# Shaping a minibinder against serine acetyltransferase

The target is bacterial serine acetyltransferase.

Target sequence: MFENIKADIARLGDGKASWRALARGLLSQGFQAILVYRFFHWLHTLNIPAQPVRFLVERTIEITTGISIPAKCDIGKGLRIHHFGGVILHPTTRLGDNCTLYHHVTIGDRGGHGGAASIGNNVMIGAGAKIIGEITIGDGCKIGANAVVNCDMPPDSTATSPPIILKRRQE

Starting binder: FLFFIFAALSADDEDGDEFFRREEEAAERLLERRARAGGSGRGQRLRERISDEKWESMSPPDRAFLILFLAALN

Structure prediction before any mutation:
């Protein structure tokens, strides 16, 4: 648990887990949600019952930050969440080390069928991206803003949203 | 919980490992003392359910904090 939290802090302070980075992180909704996740995930891995306290705390974090990271998620060290709001991860989400999420990211199953994605290390997931289904996203992938990913991504791939259709208004 | 984050930030060497080892020993004595004093014993029972293998795989700060958490449950 604490090793993962040190890595999370290091993502806030240019690779160093410093007192300044911790102080700034404690004011950040993204880091607050990550801390709550790290604690209840740790209790979950130890089979220590945490209800009903977990429900109340997770609900409070979801309301105050708009970020939902269930304790059952398996997330590697060094998670960085930019901004807040609309971040929803399915409980079966697997996410590797040093990943970056922006706001309004959804990682979900396919309409109640199967599980959620398994995502590798060093993946960047842009604002508004939706990752749907039990798919595999390789290391080093980048997912652009508002991209919808519903198929496997090989390592070091980039997914983007479709380009706009630009039409000039006719008077 | 924040104290242990602060201590972990400060303790990246063998001196840090010794600090958390001493904290673990003190917390273990506290857990046992509270169990004997007629508390609920919930923390002690949860400690006993954790295998030796799982216990030894945990980092020193994690072990020390877990024992203190379980002592508070007693």

All structures and binding effects described here are predicted by computation, not measured in the laboratory.

## Trial 1

What does D62V do to the starting binder, our first template? The variant is predicted to bind much more weakly, so the template stays.

D62, in binder helix 5, hydrogen-bonds to the backbone of target M1 and F2 and rests against target M1. With valine, no reliable bound arrangement emerges. A hydrocarbon side chain cannot accept hydrogen bonds, which suggests that the carboxylate anchors the binder at the start of the target chain.

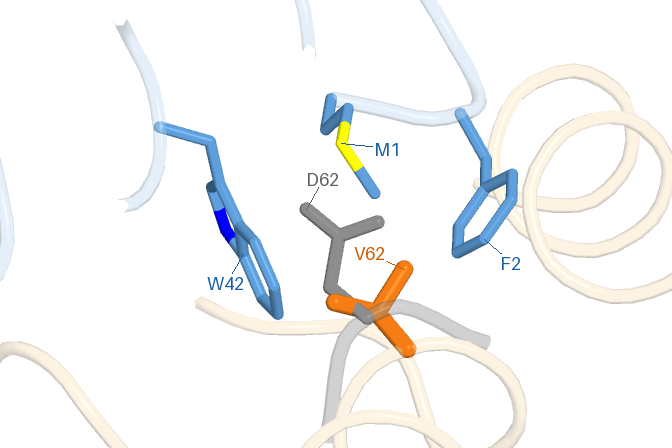
D62V laid onto the earlier design's pose near target M1, F2 and W42, with the old side chain gray, the new one orange and target residues blue. In every panel, a dashed line is a polar contact in that particular model; a bond that most other predictions lack is treated as absent in the text.

## Trial 2

How about I67M, in the same helix? Predicted affinity increases, and this variant becomes the template.

Neither isoleucine nor methionine touches the target consistently here, and binder M58 even loses its contact with target W42. The contacts do not explain the gain.

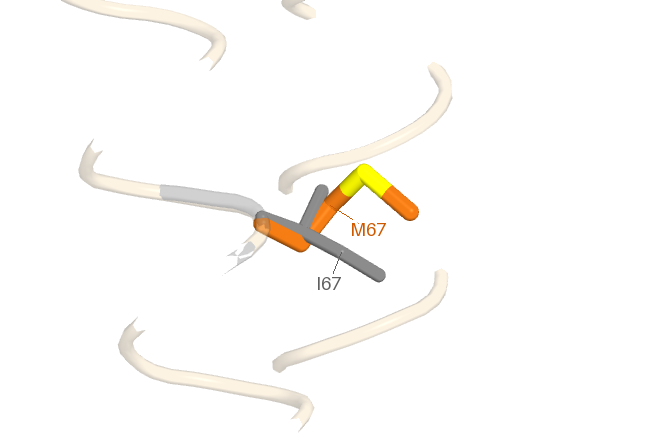
I67M, with no target residue close enough to be drawn.

## Trial 3

Can methionine stand in for proline in P61M? This replacement is expected to reduce affinity and is dropped.

Both side chains lie against target F2. Binder M58 regains target W42, while binder L9 trades target I9 for W19. Proline's rigid ring may help set the start of helix 5, next to D62, in a way that flexible methionine cannot.

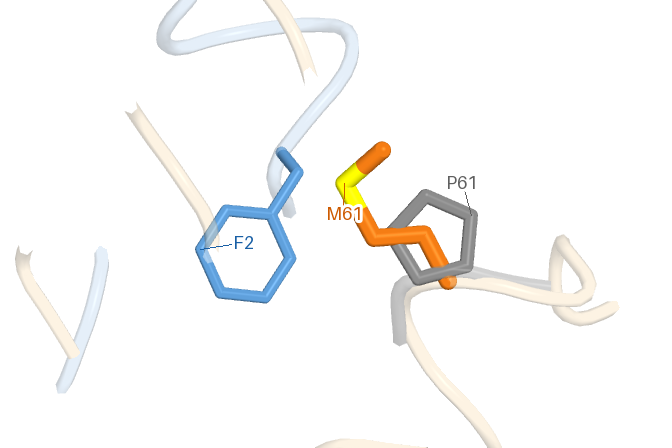
P61M beside target F2.

## Trial 4

What happens when F1Y, F4T and F6M arrive together? The binder is predicted to bind more weakly, and the template is kept.

Binder F1 sits among target M1, F2, I5 and F39, and binder F4, in helix 1, leans on target F2. Neither replacement holds a steady contact. Binder M6 reaches beyond target W19 to I9, A17, S18 and L22, but binder I5 loses target F2 and I5. Adding hydroxyl groups at a greasy patch may cost more than methionine gains, though the effects cannot be separated.

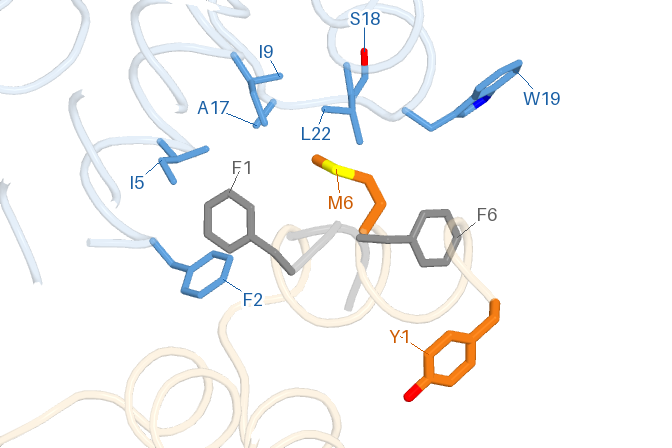
F6M and F1Y with target F2, I5, I9, A17, S18, W19 and L22.

## Trial 5

Does the isomer swap L66I matter? Predicted affinity decreases, so leucine stays.

L66, in helix 5, nestles against target W42 and L46. Isoleucine keeps both and adds target I48, so lost contacts are not the explanation. Its branch next to the backbone may suit the helix, or this surface, less well.

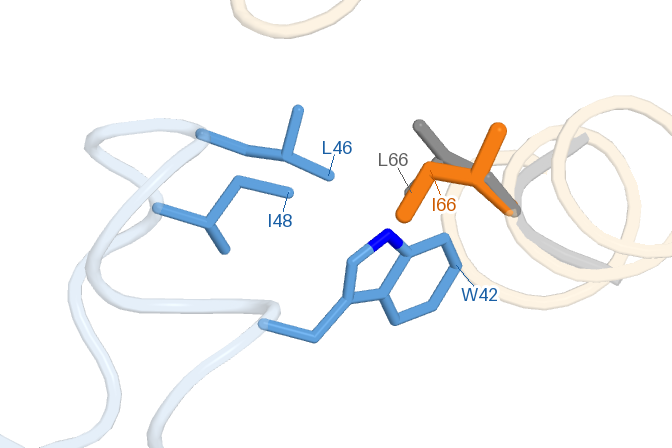
L66I against target W42, L46 and I48.

## Trial 6

Where do F4L, F65I and L66Q take the design? They are expected to reduce affinity sharply and are discarded.

In the template, binder F4 touches target F2, F65 lies among target M1, F2, F39 and W42, and L66 meets target W42 and L46. The variant has no convincing placement on the target. Removing aromatic rings while putting a polar amide against hydrophobic residues is a plausible cause, but no single replacement can be blamed.

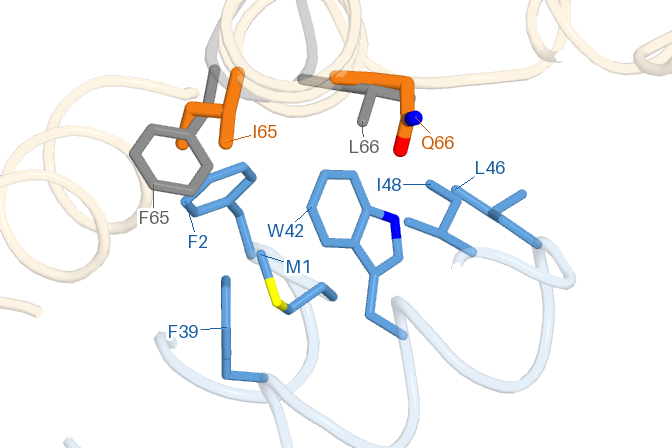
F65I and L66Q with target M1, F2, F39, W42, L46 and I48.

## Trial 7

What of F1Y, K54R, D62A and F65I? This variant is predicted to bind far more weakly, leaving the template unchanged.

Again no dependable complex forms. Binder F1 and F65 had shared the patch around target F2 and F39, and K54, in helix 4, had rested on target L46. Alanine cannot make the hydrogen bonds of D62, so trial 1 suggests that this replacement could be enough, although the others may contribute.

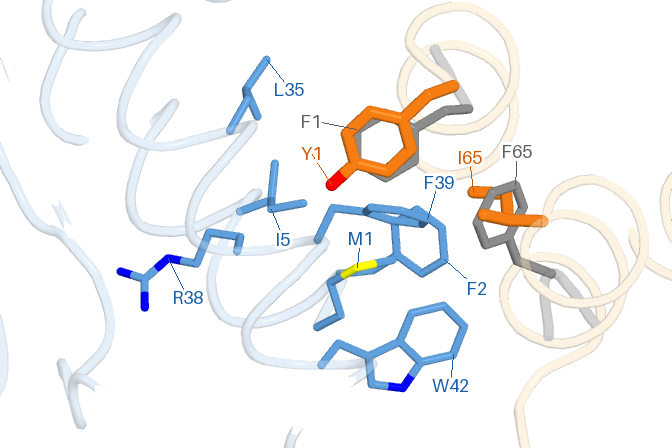
F1Y and F65I near target M1, F2, I5, F39 and W42.

## Trial 8

How does the binder respond to F1M, S10F and F69M? The set is expected to enhance affinity and gives the new template.

Binder M1 keeps target M1, F2 and F39 but releases I5. Binder M69, in helix 5, holds target F39 and lets go of L43. In the loop after helix 1, S10 had no steady partner, whereas F10 meets target W19 as binder F6 leaves it. Binder D12 also forms a salt bridge with target K6. The new aromatic pairing may help, but the credit belongs to the group.

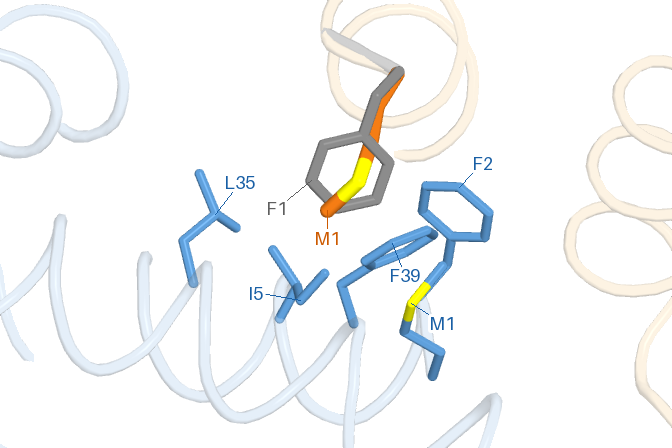
F1M beside target M1, F2, I5, L35 and F39.

## Trial 9

What follows from D17Q, I50V, E56Q and F65A? Predicted affinity increases, and all four are carried forward.

Binder positions 17 and 56 lose their negative charges and remain without steady target contacts. Loop residue V50 reaches target L46 and I48, which I50 did not. A65 gives up target M1, F39 and W42, retaining only F2, while binder F3 and A7 move onto target F2 and binder M1 slips off it. These new contacts may offset the missing ring; the result does not show that alanine itself helps.

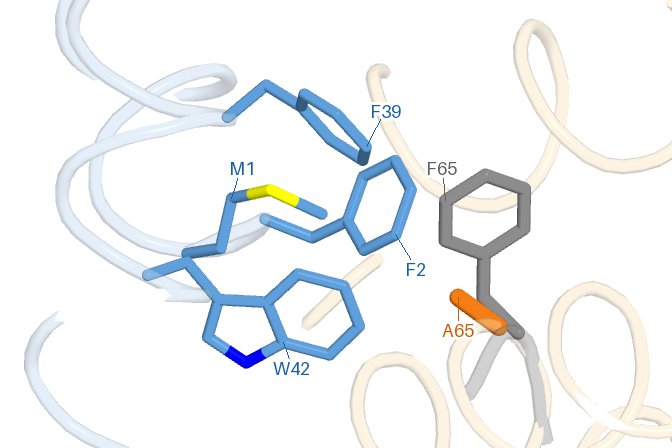
F65A with target M1, F2, F39 and W42.

## Trial 10

What does reversing a charge with D12K do? Predicted affinity decreases steeply, and aspartate is retained.

Binder loop residue D12 lies against target E3 and K6 and forms a salt bridge with K6. Lysine only grazes K6, and binder F3 and A7 lose target F2. The likely reason is that attraction becomes repulsion, unsettling the neighboring helix 1.

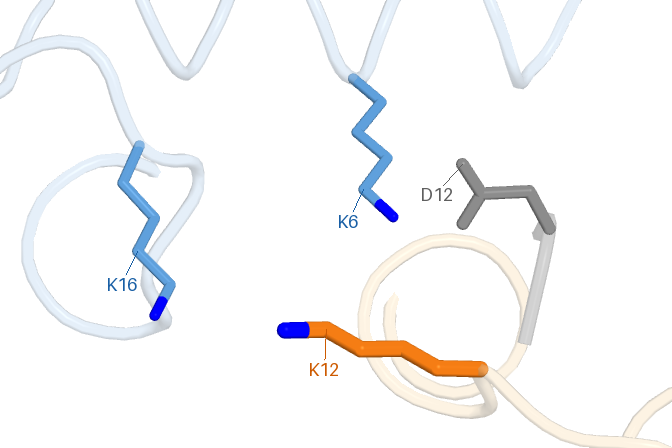
D12K near target K6 and K16, with the old binder laid onto the new pose.

## Trial 11

How do E32R, R42L and A65F fare? The variant is predicted to bind more tightly and takes over as the template.

Binder positions 32 and 42 have no lasting target contact before or after. The restored F65 again spans target M1, F2, F39 and W42, while binder L66 shifts from target L46 to I48. Refilling this aromatic cluster is the most visible explanation, although the other replacements may act indirectly.

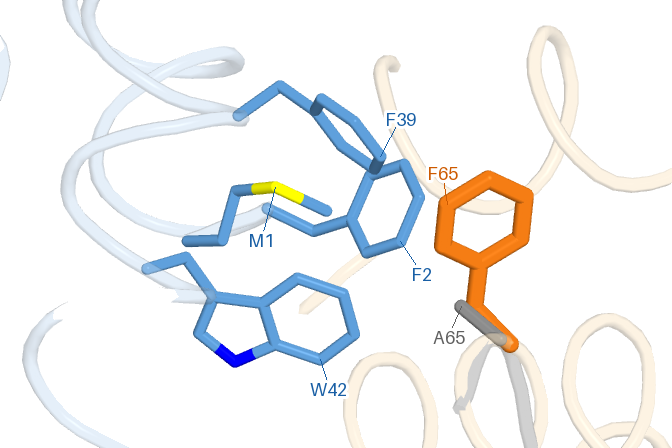
A65F among target M1, F2, F39 and W42.

## Trial 12

Do L46F, E48R and S57A make a difference? Predicted affinity is essentially unchanged, so the template stands.

Binder L46, in helix 3, touches target P49, and phenylalanine adds target I48. Binder R49 gains a hydrogen bond to target N47, while binder positions 48 and 57 stay without steady partners. The extra contacts bring no evident net benefit.

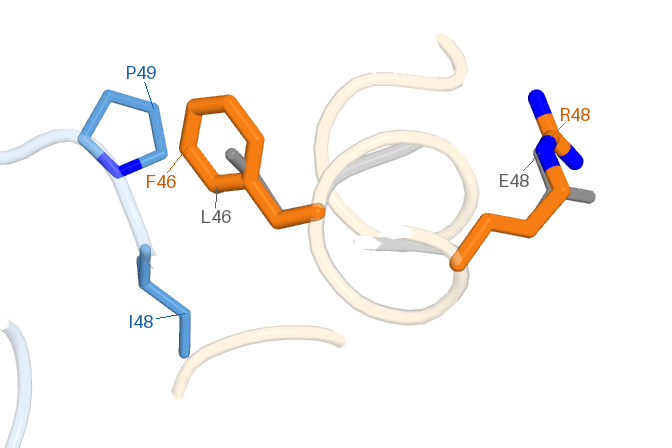
L46F and E48R with target I48 and P49.

## Trial 13

What is the effect of A8P, R49K, D62L and L66N? Together they are expected to reduce affinity greatly, and none is kept.

No reliable bound arrangement remains. Binder A8 had only brushed the target, but proline could disrupt helix 1. R49 had hydrogen-bonded to the backbone of target N47. Leucine cannot reproduce the backbone bonds of D62, and asparagine is a polar substitute for L66 against target W42 and I48. Any of these could contribute.

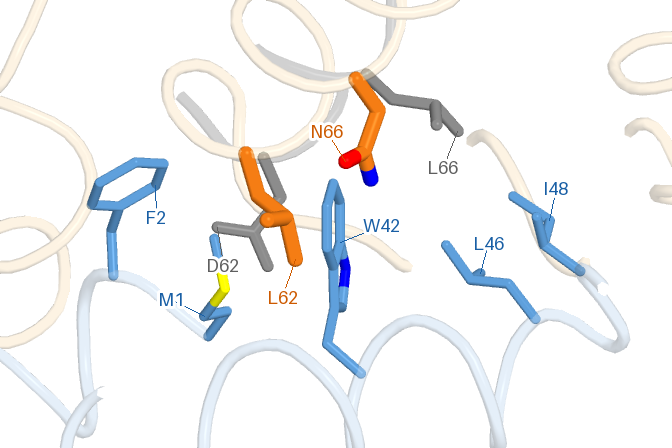
D62L and L66N laid onto the earlier design's pose near target M1, F2, W42, L46 and I48.

## Trial 14

What comes of F3Y, A8F, L9V and P61K? The binder is predicted to bind much more weakly, and the template holds.

Binder L9, in helix 1, spans target I9, A17, S18, W19 and L22; the shorter valine reaches only K6 and I9. Binder F8 settles on target F2, but Y3, F4, A7 and A11 lose it, and K61 scarcely reaches it, unlike proline. The bulky new ring may displace its neighbors while valine underfills its site, though neither is tested alone.

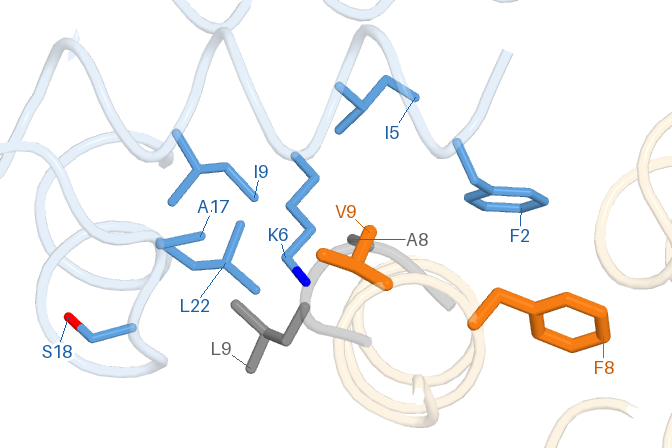
L9V and A8F with target F2, I5, K6, I9, A17, S18 and L22.

## Trial 15

How about F3Y, D12E, K54W and L66M? Predicted affinity decreases markedly, and the replacements are set aside.

The variant finds no dependable placement. Tryptophan lacks the amine with which binder K54 can hydrogen-bond to the backbone of target T45. E12 keeps its charge but lengthens the reach to target K6, Y3 adds a hydroxyl near target F2, and M66 changes the shape offered to target W42 and I48. Their shares in the loss are unknown.

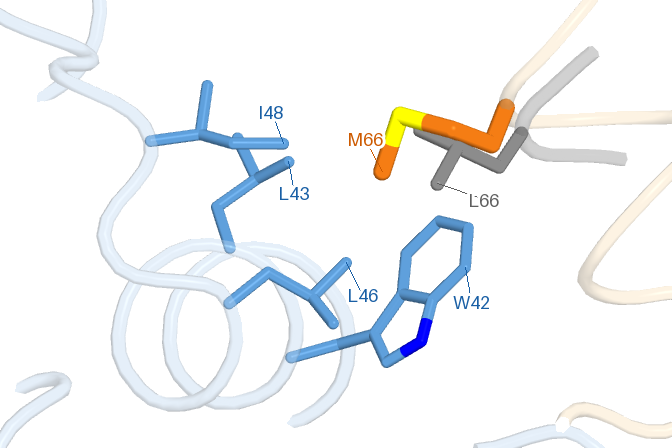
L66M near target W42, L43, L46 and I48.

## What the target wants

The best design comes from trial 11 and is predicted to bind far more tightly than the start, with a confidently modelled interface. It carries F1M, S10F, D17Q, E32R, R42L, I50V, E56Q, I67M and F69M.

Final binder: MLFFIFAALFADDEDGQEFFRREEEAAERLLRRRARAGGSGLGQRLRERVSDEKWQSMSPPDRAFLMLMLAALN

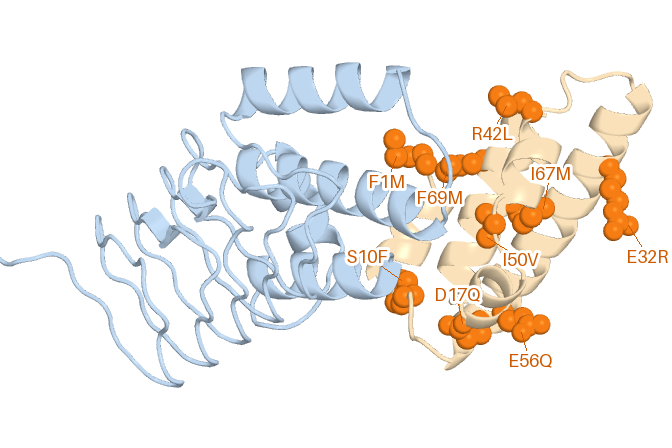
The whole final complex, with the target pale blue, the binder pale orange and side chains that differ from the start as orange spheres.

The predictions favor a hydrophobic interface held by a few polar anchors. Single replacements give the clearest evidence: keep binder D62 for the backbone of target M1 and F2, D12 opposite target K6, P61 against target F2, and L66 against target W42 and I48.

Evidence from combined replacements and modelled contacts is less direct. It favors an aromatic ring at binder position 65 among target M1, F2, F39 and W42, although alanine is tolerated in one combination. It also supports binder F3 and F4 on target F2, leucine's reach at binder position 9 toward target W19 and L22, and binder V50 on target L46 and I48. Binder R49 and K54 supply hydrogen bonds to the backbone of target N47 and T45.

The predictions argue against a hydrophobic side chain at binder position 62, a positive charge at 12, and losing proline at 61 or leucine at 66. More tentatively, they discourage polar groups on the hydrophobic patches. Extra contacts alone are no guarantee of higher predicted affinity.